# Substitutions in a minibinder against a Sulfobacillus transcriptional repressor

The target was a transcriptional repressor from Sulfobacillus.

Target sequence: MERSAEDHLKILLRTRGLRFTPDRLRIFRALADAGKPVSVPVLISMVAEDGVNQATVYRTLEQFLAVAVVQTVLLHDGVVGYELIPPFSSHHHHFICLDCGAVQDLPAGRVDTALDKSLEGTGVRVMGHKVDIYGQCEKCHAESP

Starting binder: QRARVDVFFPPPRPGAFVRVRFVVDRDSSRSSIRRLVYNLKQLLADLFGEDRDDFRVEFRPVR

All structures and outcomes described here came from computational predictions of the complex, and none was measured experimentally.

## The binder's second strand and helix

The first mutant combined A16L, D25E and L43D, and it underperformed the starting design in silico. Originally, Ala16 in the binder's second strand had grazed target Tyr134 and Gly135, Asp25 had formed a salt bridge with target Arg125, and Leu43 in the helix had rested against target Ala114. The mutant could not be placed reliably on the target. A charge at the nonpolar Ala114 contact was a plausible cause, though not an isolated one. The starting design remained the parent, the best design so far and the basis of the next mutant.

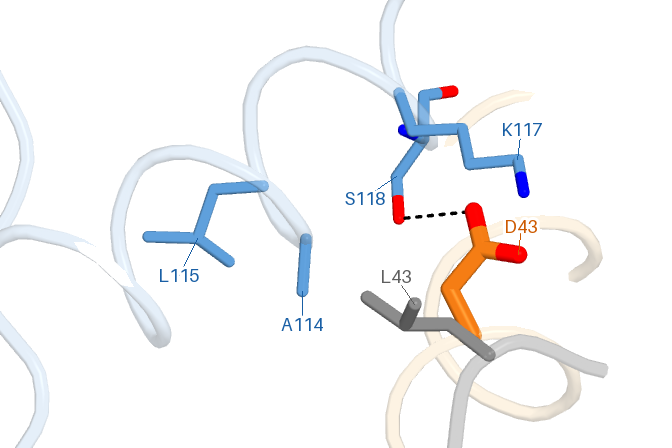
L43D is shown near target Ala114, Leu115, Lys117 and Ser118, with the old side chain gray, the new one orange and target residues blue. These views use one predicted model apiece and draw its polar contacts as dashes; the text follows the consensus of the predictions, so the two can differ.

With P11F, V23L and S28T, the next mutant outperformed the parent by a wide margin. Binder Phe11 brushed target Ile133, where proline had made no lasting contact, and Thr28 settled against target Val124, which serine had only skimmed. Leu23 kept the backbone hydrogen bonds to target Met127 and Gly128, while its packing narrowed to Gly128. Added nonpolar surface may have helped, but no single substitution could be credited. All three were carried forward.

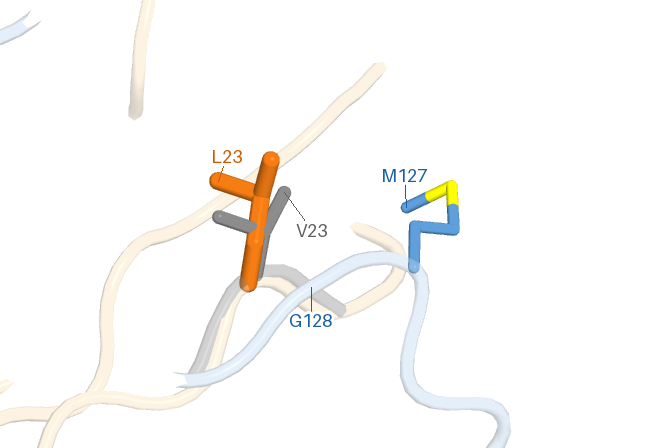
V23L is shown beside target Met127 and Gly128.

F22P alone underperformed this new parent severely. Binder Phe22 had lain against target Leu119, Val126 and His129, and with proline there was no dependable model of the complex. Proline removes both the aromatic ring and the backbone amide hydrogen, so it probably disturbed the packing and the strand together.

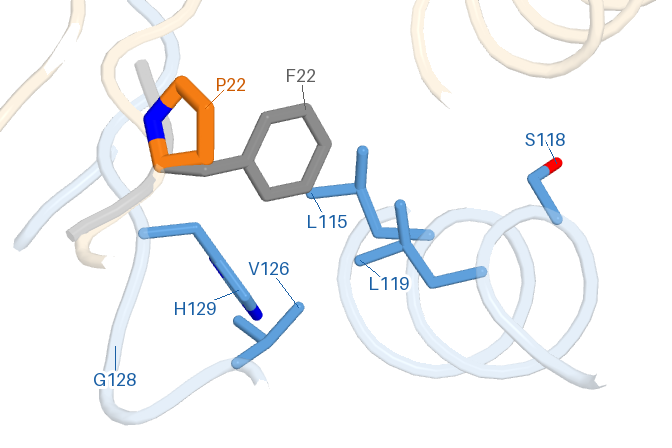
F22P is shown among target Leu115, Ser118, Leu119, Val126, Gly128 and His129.

Pairing F17I with R21E gave a mutant that underperformed in silico. Both positions kept their backbone hydrogen bonds, to target Tyr134 and Lys130 respectively. Glu21 added packing against Lys130, but Ile17 lost the packing that phenylalanine had made with Tyr134. Losing that aromatic contact may have outweighed any benefit of an acid beside a lysine.

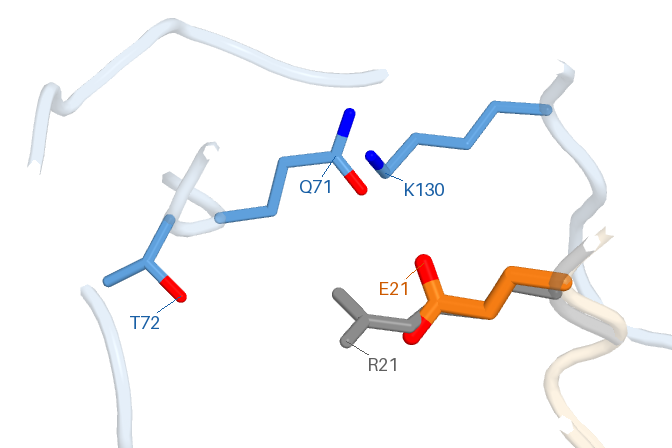
R21E is shown with target Gln71, Thr72 and Lys130.

The mutant carrying V18I, N39Y and L43F also underperformed the parent. Binder Phe43 spread across target Ala114, Leu115 and Ser118, but Ile18 met target Ile133 more loosely than valine had. Tyr39 leaned on target Gly121 and Thr122, giving up asparagine's hydrogen bonds to the backbone of Ser118 and Glu120. Binder Ser32 also lost its bond to Thr122, and binder Leu36 its contact with Ser118, suggesting that the bulkier rings had shifted the helix.

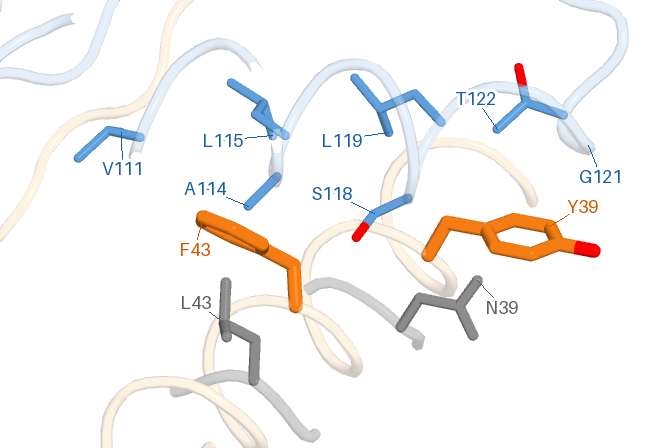
N39Y and L43F are shown near target Ala114, Leu115, Ser118, Gly121 and Thr122.

D25E by itself performed on a par with the parent. The longer acid preserved the salt bridge to target Arg125 and added some packing against it, while binder Arg13 gained a hydrogen bond to target Gln136. Either acid apparently served here, and Asp25 stayed.

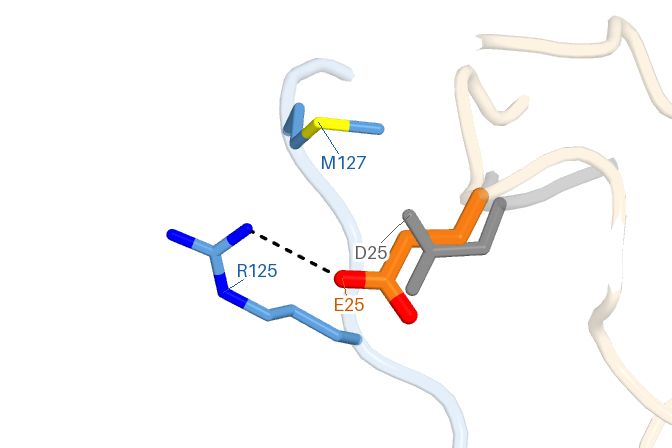
D25E is shown beside target Arg125 and Met127.

L23F and L40G together underperformed heavily in silico. Binder Phe23 reproduced leucine's contacts with target Met127 and Gly128, whereas Gly40 lost the contact with target Ser118. Binder Leu43 gained target Leu115, but binder Phe22, Ser32 and Leu36 lost their contacts with target Val126, Thr122 and Ser118, respectively. Glycine tends to destabilize helices and leaves a gap where leucine stood, which made it the likelier cause.

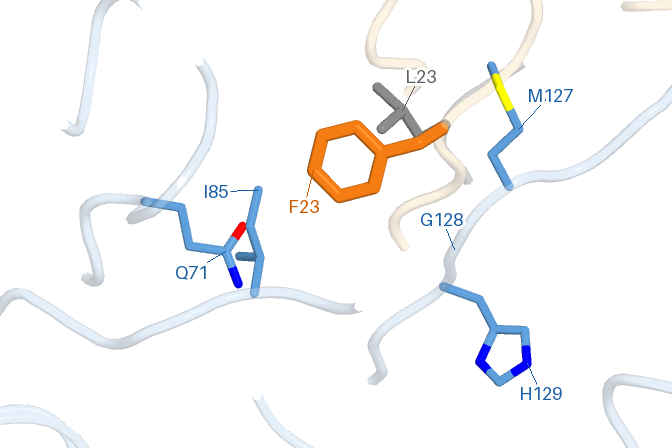
L23F is shown with target Gln71, Ile85, Met127, Gly128 and His129.

## The strands and their connecting loop

Combining F9L with A16L produced a mutant that greatly underperformed the parent. Binder position 9, in the first strand, had no persistent target contact before or after. Leu16 pressed against target Gly135, which alanine had only grazed. These contacts did not explain the drop, although Phe9 may have supported the binder's own fold.

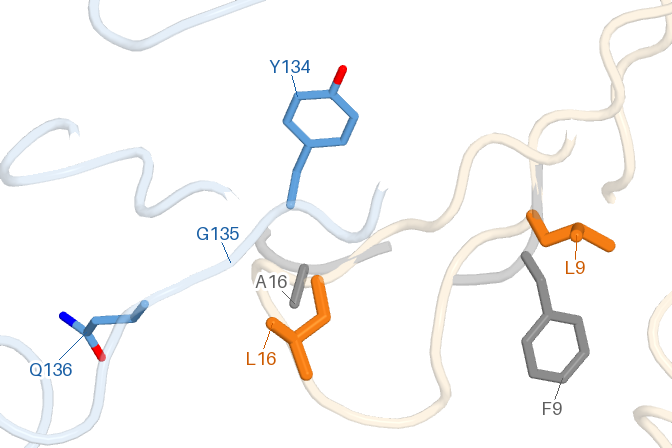
A16L and F9L are shown with target Tyr134, Gly135 and Gln136.

The loop substitution P14A outperformed the parent in silico and was carried forward. Neither proline nor alanine made a steady contact with the target, and binder Phe22 even lost its packing against target Leu119. A more flexible loop might have helped the adjoining strand settle, but the contacts offered no explanation.

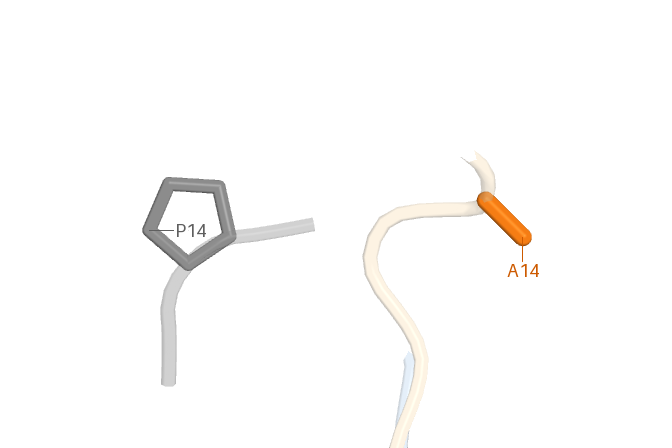
P14A is shown with the old binder laid onto the new pose and no target residue near enough to draw.

Next came F17I, D25E and E50I, which together underperformed by a large margin. Binder Ile17 again kept the backbone bond to target Tyr134 while losing the packing against it. Glu25 held the salt bridge to target Arg125 and reached Met127, and loop position 50 still made no lasting contact. Some packing was gained elsewhere, but binder Arg21 lost a hydrogen bond to target Gln71. This second setback involving F17I suggested that the ring mattered, though E50I could also have contributed.

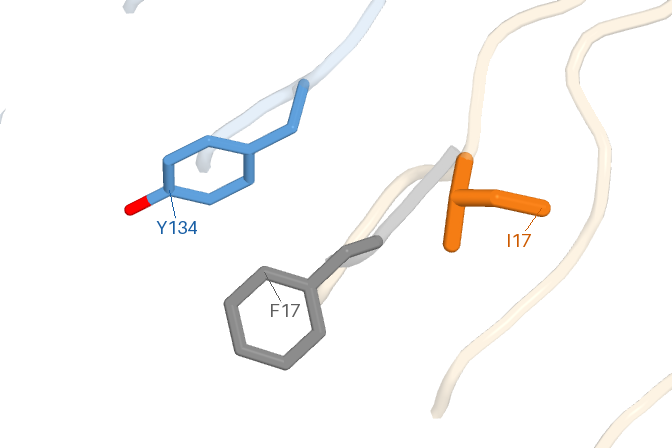
F17I is shown beside target Tyr134.

A mutant with A16L and D25E came out level with the parent and was not kept. Binder Leu16 now lay against target Ile133, and Glu25 both bridged to and packed against target Arg125. Although the parent had changed in the meantime, this tolerance pointed to L43D and F9L as the likelier causes of the earlier losses involving A16L.

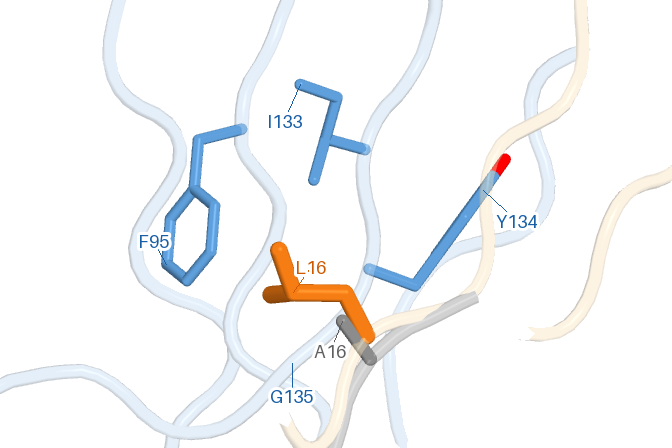
A16L is shown near target Phe95, Ile133, Tyr134 and Gly135.

G15Q with V18A made no appreciable difference in silico, so the parent stood. Binder Gln15 added only glancing contacts with target Leu98 and Gln136. Ala18 largely gave up valine's packing against target Ile133, but binder Phe48 came into contact with that residue and perhaps compensated.

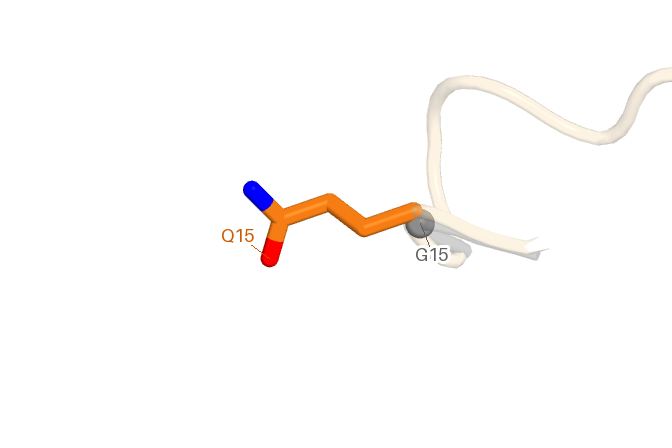
G15Q is shown with no target residue close enough to draw.

R13A roughly matched the parent and was not retained. In this comparison, neither arginine nor alanine at this binder loop position engaged the target consistently, which fitted the neutral result.

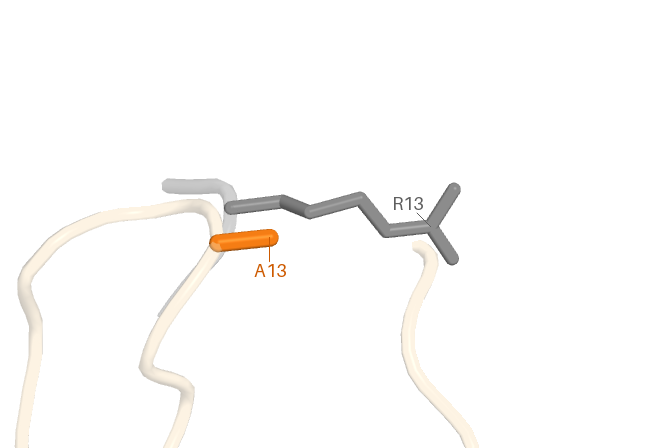
R13A is shown with no target residue within drawing range.

## The middle of the paired strand and the helix face

When V18H and R35H were introduced together, the mutant underperformed sharply. Binder His18 still contacted target Ile133. His35 lay against target Gly121 and Thr122 but lacked arginine's hydrogen bond to the Thr122 backbone, and binder Arg21 lost its bond to target Gln71. The cost may have come from those lost bonds or from setting a polar ring against isoleucine.

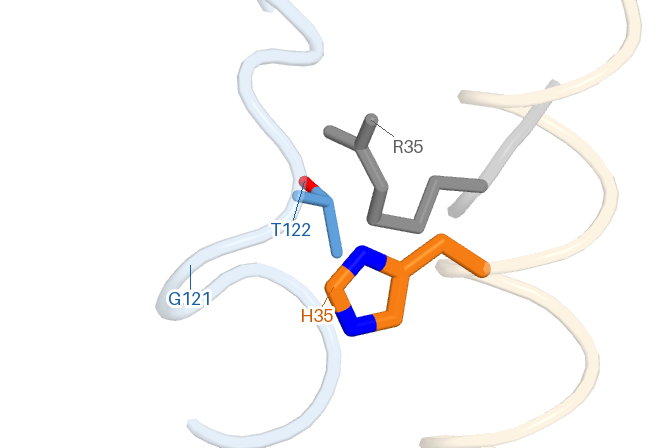
R35H is shown beside target Gly121 and Thr122.

R19Y plus L36Y outperformed the parent in silico, and both were carried forward. Binder Arg19 had formed a salt bridge with target Asp132 but had also sat near the positive charge of target Lys130. Tyr19 kept the backbone bond to Asp132 and packed against that residue, while Tyr36 retained leucine's contacts with target Ser118 and Leu119. Binder Arg21 gained packing against Lys130, whereas binder Leu23 and Val24 eased away from target Gly128 and Val124. Relief of charge repulsion was a reasonable explanation, but the effects of the two tyrosines were not separated.

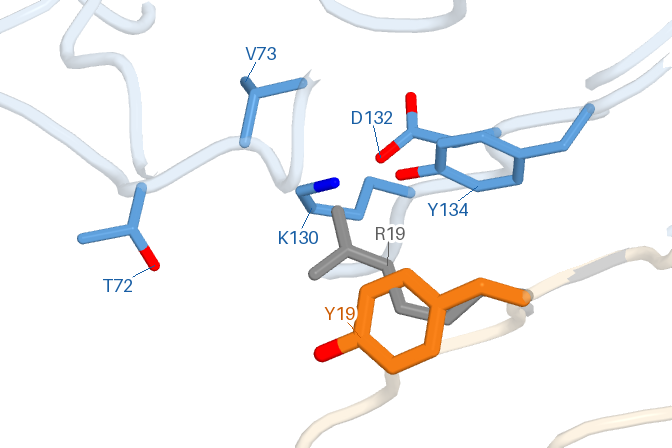
R19Y is shown with target Thr72, Val73, Lys130, Asp132 and Tyr134.

Against this parent, R21P underperformed. Binder Pro21 retained packing and a backbone hydrogen bond with target Lys130, so the contacts gave no clear reason. Proline can accept a backbone hydrogen bond but cannot donate one, which may have made the strand pairing less favorable.

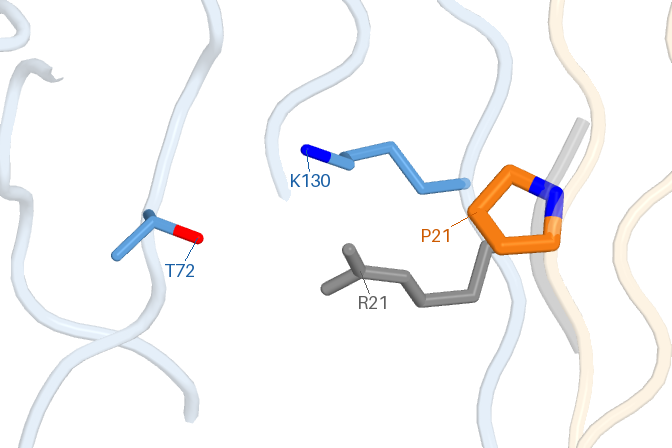
R21P is shown beside target Thr72 and Lys130.

The mutant bearing V24N and Y36E underperformed drastically in silico. Binder Val24 had lightly touched the target from Val124 to Met127, and Tyr36 had covered target Ser118 and Leu119. With the substitutions, no trustworthy arrangement of the complex emerged. An amide and an acid probably suited this largely nonpolar patch poorly.

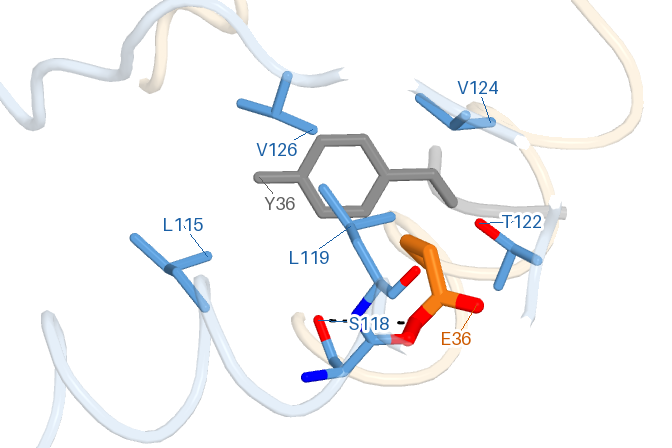
Y36E is shown among target Leu115, Ser118, Leu119, Thr122, Val124 and Val126.

L40E on its own underperformed the parent by a wide margin. Binder Leu40 had only brushed target Leu115 and Ser118. Glu40 formed a hydrogen bond to target His129 and, through its backbone, to Ser118, but binder Tyr19 and Arg21 lost their packing against target Asp132 and Lys130. The new bonds probably did not repay the cost of partly burying a charge.

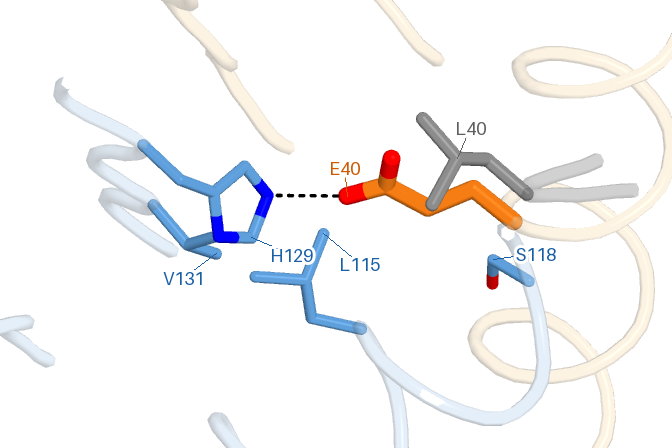
L40E is shown with target Leu115, Ser118, His129 and Val131.

## The interface as a whole

The best design carried P11F, P14A, R19Y, V23L, S28T and L36Y. It far outperformed the starting design in silico, and its interface was predicted with confidence.

Final binder: QRARVDVFFPFPRAGAFVYVRFLVDRDTSRSSIRRYVYNLKQLLADLFGEDRDDFRVEFRPVR

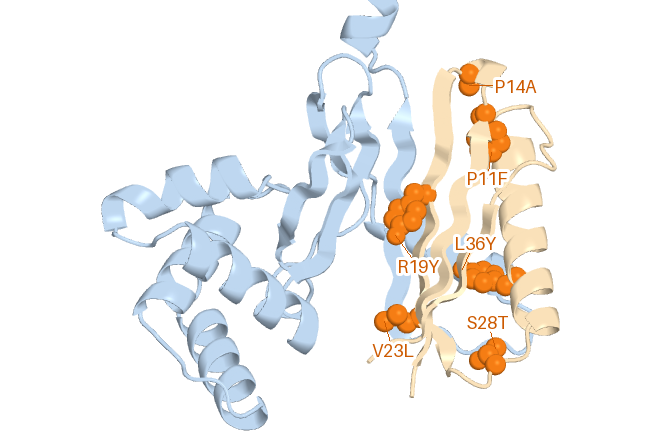
The final complex is shown with the target pale blue, the binder pale orange and the side chains that differ from the start as orange spheres.

The predictions favored a binder strand, from Phe17 to Leu23, paired through its backbone with the target strand from Tyr134 back to Met127. Along it, the preferred side chains were an aromatic ring at binder position 17 against target Tyr134, valines at 18 and 20 against target Ile133 and Val131, and phenylalanine at 22 against target Val126 and His129. Either acid at binder position 25 suited target Arg125. Tyrosines at binder positions 19 and 36 were favored as a pair, as were Phe11, Leu23 and Thr28 as a group, and Ala14 on its own.

On the binder helix, the models favored Arg35 beside target Thr122, a large uncharged residue at 36 over target Ser118 and Leu119, Asn39 bonded to the Ser118 backbone, and leucines at 40 and 43. They argued most directly against proline at 21 or 22 and glutamate at 40. Less certainly, because these came with other substitutions, they also disfavored acids at 36 or 43, glycine at 40, and removal of the binder's aromatic rings at 9 and 17.